Reading a minibinder interface one substitution at a time

The target is a PqqD family protein from Mesorhizobium: MVEIASEMVLRLADDASVQHVGDGAVVLLARSGQLYTCNGTTEAFLDKVDGARSLDQIVDLLSDEFEVDKHMLDQDMAALAAELVTEGILADPGA

The starting design is a minibinder of 83 residues: PSYEAKLKFLERLIASIEIMREAKKSGFKIAMLIYLIPAPGDKKLLFKFLSKLDAYFKDPGSKKAKKEADDARAELEEGMKRQ

Predicted starting complex, target first:
């Protein structure tokens, strides 16, 4: 099981491309050819991933954007980040 | 994959995008939905189609936006025949 600590800096995998469409996005992993669709919350998360921000910093930005308390987001965003690493959309921070 | 399989993957992609659009109407959602499907056709043509589709979603009364999305889809599908 991948666990993402709040201070870990997150970045997109080198072969990931993100295309905004509708209220969400499509992600392509070029090496495997796998394609994902994701909702607007996931799209907003990916928009804040830049290789410099930690999970905690991304959650702060999302808390401001969606006008919800950070504590409502912490667990769900950590689970999302872990899933994105598992699928190869985010680079593995442990590597 | 065959041309028919590529068309089915494209149809599944479009359907999943429509499901996500419909789900937004129920308000703010933290839960995410990720579908794993093989990428259909040429990456550049695929992303062109998705960009035009997004423009149509932002202005659904525009006949021009719909036609551009339809044309981009047709170009993507034609490229699938050539492999």
């Amino acid at each position: 099981m991948v666990e993402i600590a709040s201070e870990m800096v997150l970045r997109l995998a080198d072969d990931a491309s993100v295309q905004h469409v509708g209220d969400g996005a499509v992600v392509l992993l070029a090496r495997s050819g796998q394609l994902y669709t994701c909702n607007g919350t996931t799209e907003a998360f990916l928009d804040k991933v830049d290789g410099a921000r930690s999970l905690d910093q991304i959650v702060d930005l999302l808390s401001d954007e969606f006008e919800v308390d950070k504590h409502m987001l912490d667990q769900d965003m950590a689970a999302l980040a872990a899933e994105l690493v598992t699928e190869g959309i985010l680079a593995d921070p442990g590597a | 994959p065959s041309y028919e399989a590529k068309l089915k993957f494209l149809e599944r992609l479009i359907a999943s995008i429509e499901i996500m659009r419909e789900a937004k109407k129920s308000g703010f959602k933290i839960a995410m939905l990720i579908y794993l499907i093989p990428a259909p056709g040429d990456k550049k043509l695929l992303f062109k189609f998705l960009s035009k589709l997004d423009a149509y979603f932002k202005d659904p009364g525009s006949k021009k936006a719909k036609k551009e999305a339809d044309d981009a889809r047709a170009e993507l599908e034609e490229g699938m025949k050539r492999q």

The site centres on a target strand running from Gly33 to Cys38, followed by Asn39 in a loop. Target helices contribute Thr41, Leu80, Glu83, Leu84 and Glu87, while other strands and a loop supply Ser17, Gln19, Val21, Val26 and Leu28. All structures and binding outcomes here are computed, and none has been measured. Each round makes one substitution in the template, the best binder so far.

The first round concerns Leu33 in the binder's strand, whose contacts are unknown because the starting design cannot be placed reliably on the target. If we introduce L33Y, does predicted binding go down?

Result: No, it goes up, and L33Y enters the template. Tyr33 grazes target Tyr36, Thr37 and Cys38. The larger ring may help seat the strand, though such light contacts explain little.

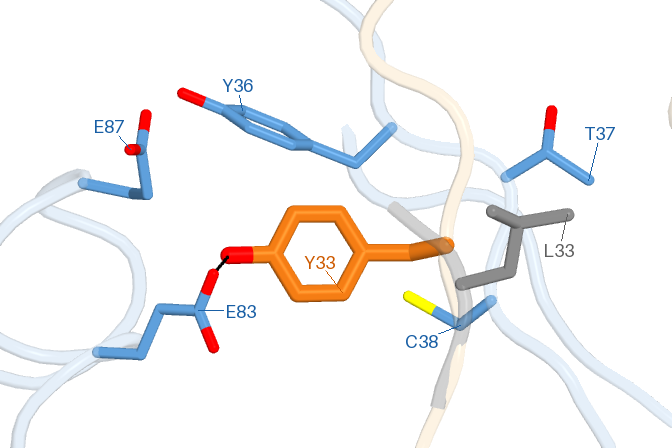
L33Y beside target Tyr36, Thr37, Cys38, Glu83 and Glu87, with the old side chain gray, the new one orange and target residues blue. These views use one predicted model apiece and draw its polar contacts as dashes; the text goes by what most predictions agree on, which may be fewer bonds.

Further along the binder's strand, Tyr35 only brushes target Gln34, Leu35 and Tyr36. Is the Y35K variant predicted to bind more tightly than the template?

Result: Yes, far more tightly, and Y35K is kept. Lys35 lies against target Gln34 and Tyr36 and forms a salt bridge with Glu87. Binder Phe9, Ile30 and Ala31 also gain contacts. Lysine's flexible stem can pack while its positive tip reaches the acid, which probably anchors the strand.

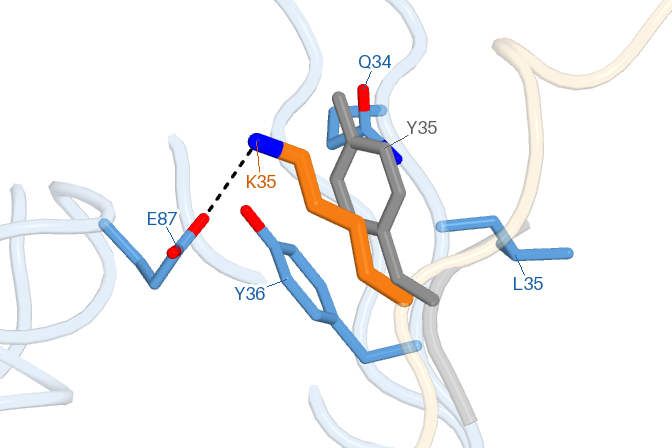
Y35K with target Gln34, Leu35, Tyr36 and Glu87.

Phe47, in the binder's second helix, rests on target Ser17, Gln19 and Leu28. What binding outcome should we expect from F47I?

Result: Likely comparable to the template, which stays unchanged. Ile47 just reaches target Gln19 and Leu28, and binder Leu13 and Pro38 lose contacts. The ring's fuller packing appears dispensable.

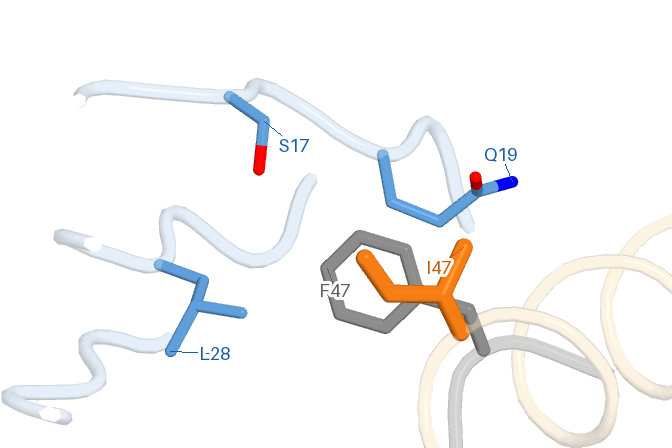
F47I with target Ser17, Gln19 and Leu28.

Binder Lys35 packs against target Gln34 and Tyr36 and pairs with Glu87. Is the K35V variant expected to bind worse?

Result: Yes, far worse, so lysine stays. Val35 merely skims target Leu35, and binder Phe9, Leu13 and Ile30 lose contacts. Valine generally suits strands, but that apparently cannot replace lysine's reach and charge.

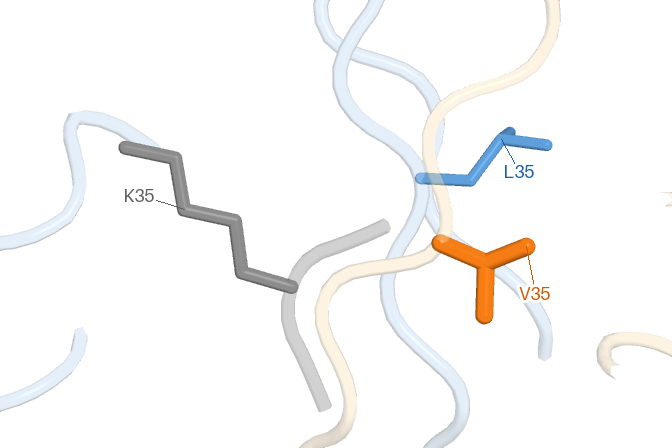
K35V near target Leu35, with the old binder laid onto the new pose.

Ala31, in a binder loop, nestles against target Thr41 and Leu80 and makes a backbone hydrogen bond to Asp76. Is it true that A31V would leave predicted binding unaffected?

Result: No, it would drop sharply, and alanine is retained. Val31 has only a faint contact with target Asn39, and binder Tyr33 loses target Leu84. The space seems too tight for a branched side chain.

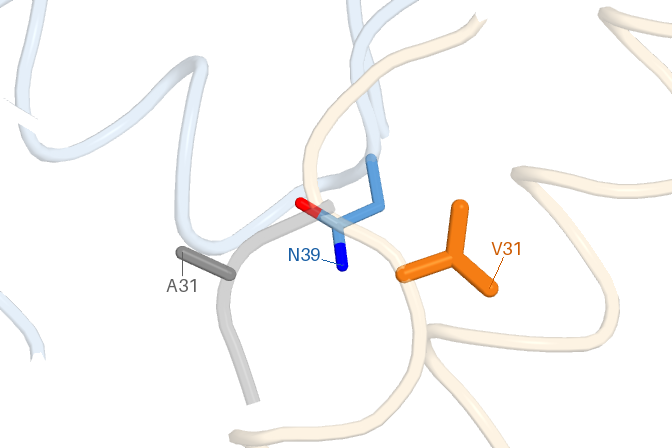
A31V near target Asn39, with the old binder laid onto the new pose.

Return to binder Lys35 and its target partners Gln34, Tyr36 and Glu87. If we introduce K35I, does modelled binding go down?

Result: Yes, it drops steeply, and the substitution is set aside. Ile35 lightly touches target Gln34, Leu35 and Thr37, while binder Phe28 and Tyr33 each lose packing. One more carbon than valine does not seem to compensate for the missing salt bridge.

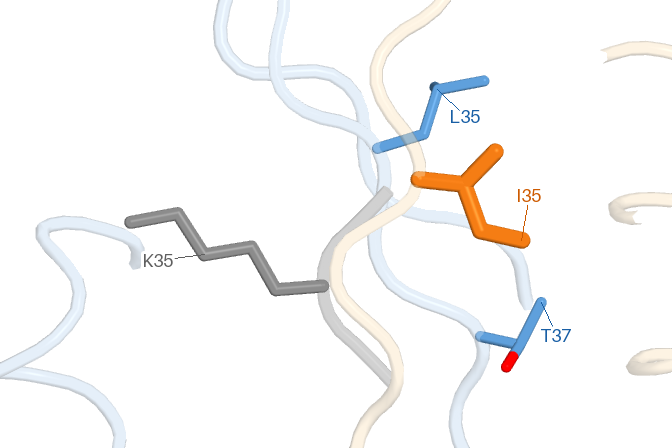
K35I near target Leu35 and Thr37, with the old binder laid onto the new pose.

Binder Lys29, a loop residue, hydrogen-bonds through its backbone to target Thr41. Is the K29H variant predicted to bind more tightly than the template?

Result: No, about as tightly, so the template stands. His29 keeps the bond, as is reasonable for a backbone contact. A salt bridge appears between binder Lys24 and target Asp23 without evident benefit.

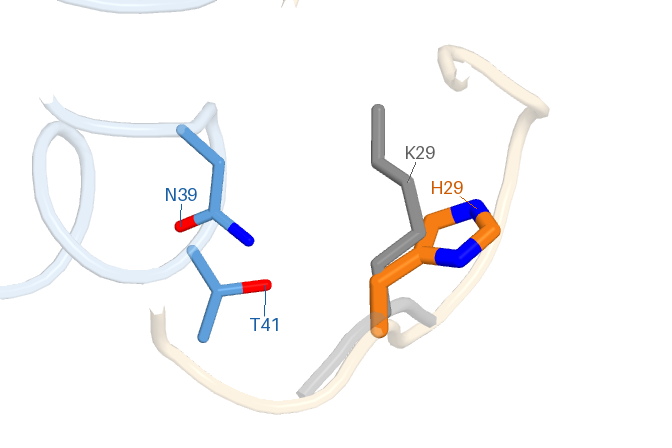
K29H with target Asn39 and Thr41.

Lys43, in the binder's second helix, leans on target Leu28. What is the expected binding outcome of K43R?

Result: Likely comparable, and it is not adopted. Arg43 packs against target Ala30 and hydrogen-bonds to its backbone, while binder Leu13 and Phe47 each lose a contact. The gains and losses may cancel.

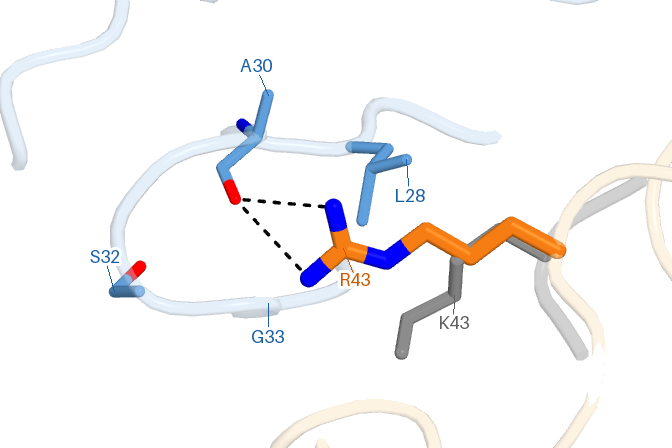
K43R with target Leu28, Ala30, Ser32 and Gly33.

In the same binder helix, Leu46 makes only glancing contact with target Leu35. Is the L46K variant predicted to bind worse?

Result: Yes, far worse, so leucine remains. The variant cannot be placed reliably, leaving no contacts to explain the drop. A charge here may disturb the binder's own core or the nonpolar surface around target Leu35.

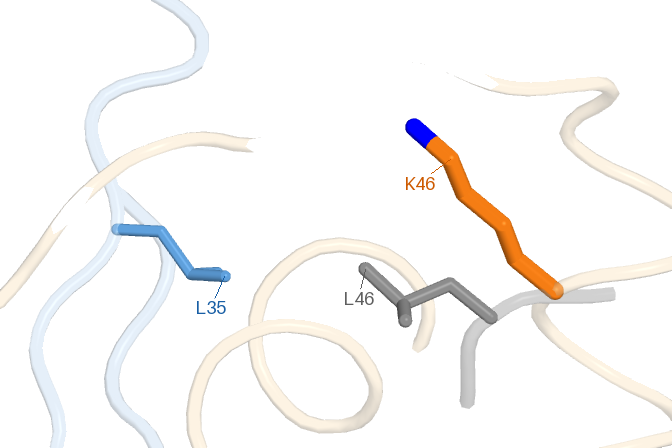
L46K near target Leu35, with the variant laid onto the template's pose.

One turn on, binder Leu50 covers target Gln19 and Val26. Would L50S leave computed binding unaffected?

Result: No, it would fall greatly, and L50S is discarded. Ser50 meets target Val21 instead, and binder Leu13 and Ile17 lose their nonpolar contacts. New contacts from binder Lys24, Lys29 and Lys43 do not compensate, suggesting that this patch needs hydrophobic bulk.

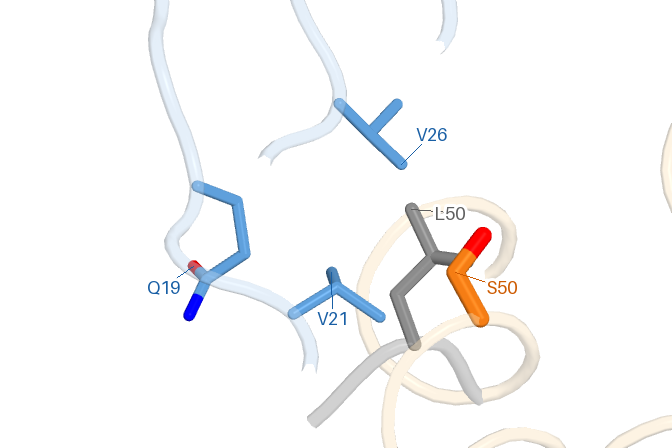
L50S with target Gln19, Val21 and Val26.

Binder Lys35 still lies along target Gln34 and Tyr36, paired with Glu87. If we introduce K35W, does predicted binding go down?

Result: Yes, it drops heavily, and lysine is kept. Trp35 only grazes target Leu35, Tyr36 and Thr37, and binder Phe9, Phe28 and Ala31 lose packing. Like tyrosine, valine and isoleucine, tryptophan is uncharged, which points to the salt bridge as lysine's advantage.

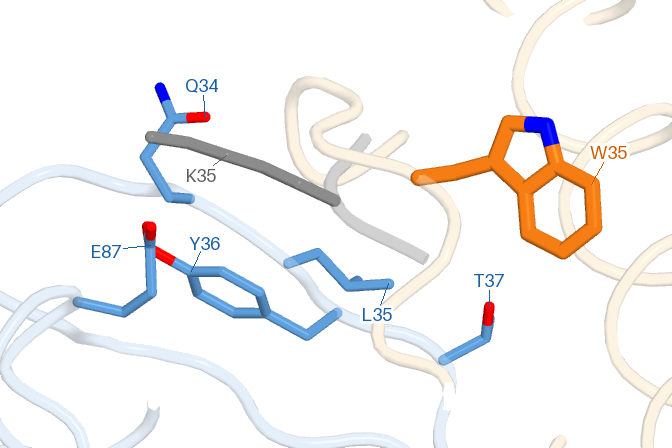
K35W with target Gln34, Leu35, Tyr36, Thr37 and Glu87.

In the template, binder Tyr33 sits among target Tyr36, Cys38, Leu80, Glu83, Leu84 and Glu87, hydrogen-bonding to Glu83. Is the Y33M variant expected to bind more tightly?

Result: No, about as tightly, so tyrosine stays. Met33 keeps target Tyr36, Cys38, Glu83 and Leu84 and adds Ile89, but lacks the hydrogen bond. Filling this pocket seems to matter more than that bond.

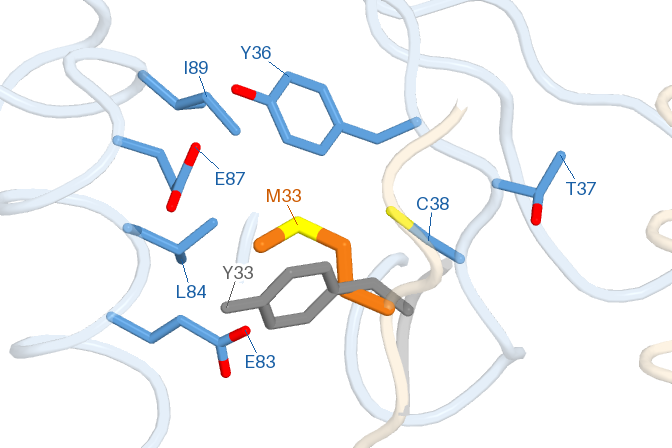
Y33M with target Tyr36, Cys38, Glu83, Leu84, Glu87 and Ile89.

Ile37, in the binder's strand, hardly reaches target Gln34 and Leu35. How should we expect I37G to bind relative to the template?

Result: Likely much improved, and I37G joins the template. Gly37 forms a backbone-to-backbone hydrogen bond with target Leu35. Binder Pro38 shifts from target Gly33 to Gln34, while binder Lys35 and Leu36 give up contacts with that glutamine. Removing a bulky, little-used side chain probably lets the two strands pair more closely.

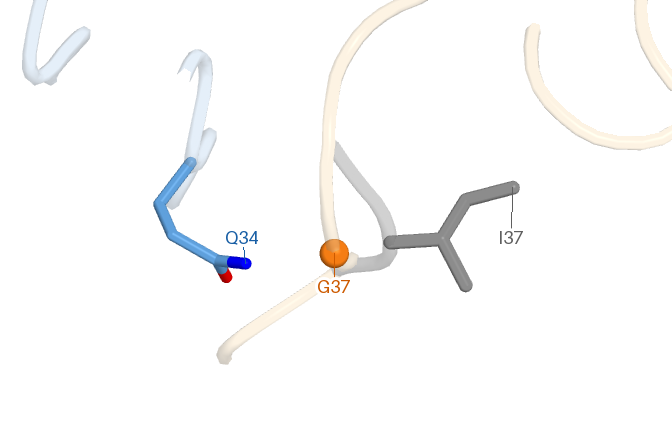
I37G with target Gln34.

Binder Tyr33 now contacts target Tyr36, Cys38, Leu80, Glu83 and Leu84, still hydrogen-bonded to Glu83. Is the Y33F variant predicted to bind worse?

Result: No, about equally, and the template is unchanged. Phe33 keeps all that packing and adds target Glu87, again suggesting that the hydroxyl is optional. Leucine may have reached into the pocket less well, although it was compared in an earlier template.

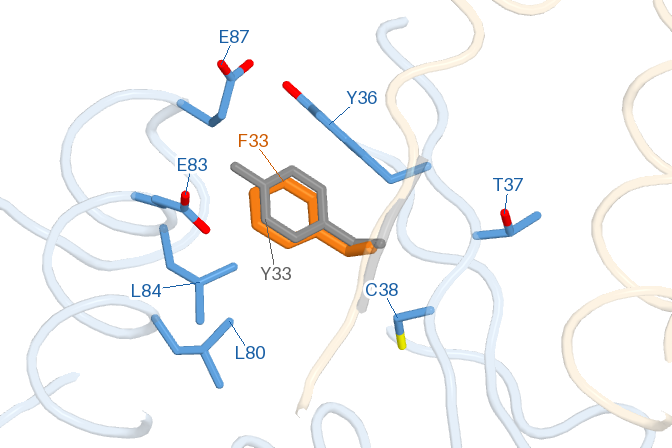
Y33F with target Tyr36, Cys38, Leu80, Glu83, Leu84 and Glu87.

Binder Lys29 now rests against target Asn39 as well as bonding through its backbone to Thr41. Is it true that K29P would leave modelled binding unaffected?

Result: Yes, essentially unaffected, and it is not carried forward. Pro29 loses the packing but keeps the bond. As with histidine, the backbone appears to do the work.

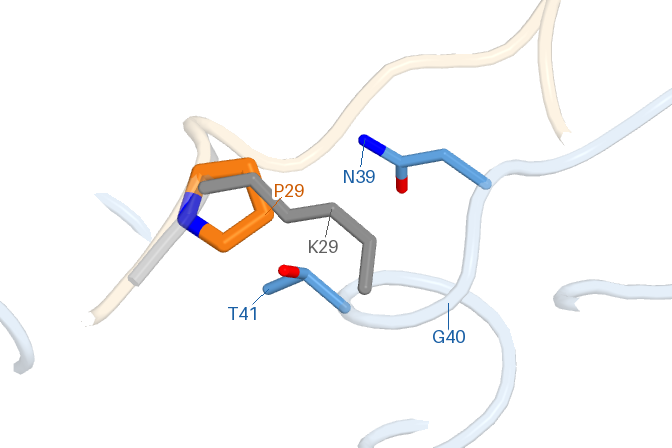
K29P with target Asn39, Gly40 and Thr41.

Met20, in the binder's first helix, lies over target Cys38 and Asn39. If we introduce M20D, does predicted binding go down?

Result: Yes, it drops, so methionine stays. Asp20 retains target Asn39 but loses Cys38, and binder Arg21 loses target Gly22. A short, charged side chain probably covers this surface less well than a long, nonpolar one.

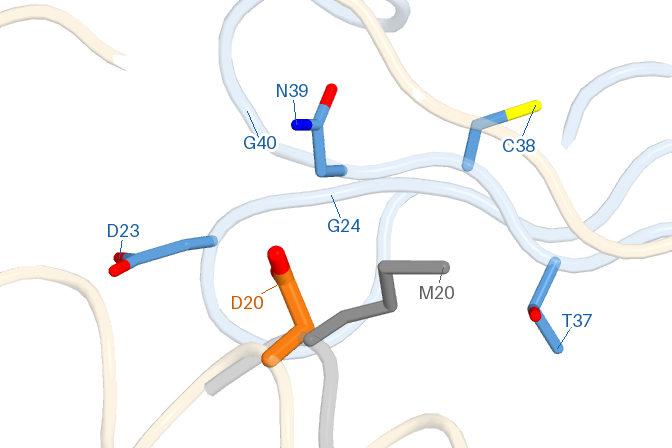
M20D with target Asp23, Thr37, Cys38 and Asn39.

Pro38, at the end of the binder's strand, sits against target Gln34. Is the P38T variant expected to bind more tightly than the template?

Result: No, about as tightly, and proline remains. Thr38 packs against target Gly33 and hydrogen-bonds to Gln34, apparently an even trade.

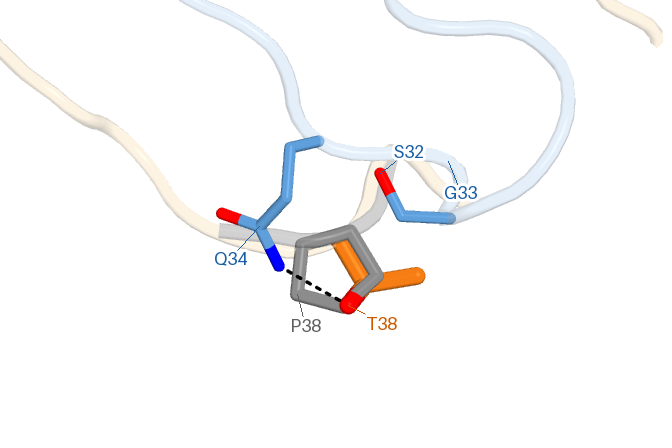
P38T with target Ser32, Gly33 and Gln34.

The best design overall carries L33Y, Y35K and I37G. It has a confidently modelled interface and is predicted to bind far better than the start.

Its sequence is: PSYEAKLKFLERLIASIEIMREAKKSGFKIAMYIKLGPAPGDKKLLFKFLSKLDAYFKDPGSKKAKKEADDARAELEEGMKRQ

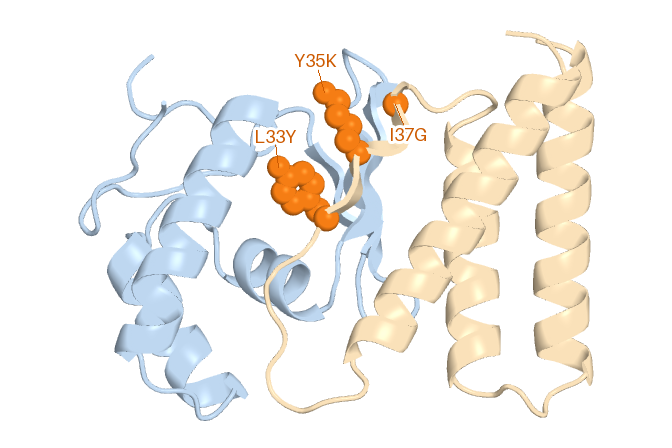
The whole final complex, with the target pale blue, the binder pale orange and the side chains that differ from the start as orange spheres.

The predictions favor a binder whose strand and flanking loops pair, backbone to backbone, with target Gly33, Leu35, Thr37 and Asn39. Along that stretch of the binder they prefer a small alanine at 31, a pocket-filling tyrosine, phenylalanine or methionine at 33, lysine at 35 to meet target Glu87, and glycine at 37. In the binder's helices they favor nonpolar side chains: Met20 over target Cys38, Leu46 beside target Leu35, and Leu50 on target Gln19 and Val26.

Binder positions 29, 38, 43 and 47 tolerate the substitutions tried. The predictions argue against added bulk at 31 or 37, uncharged branched or aromatic residues at 35, and charged or small polar replacements for the hydrophobic residues at 20, 46 and 50.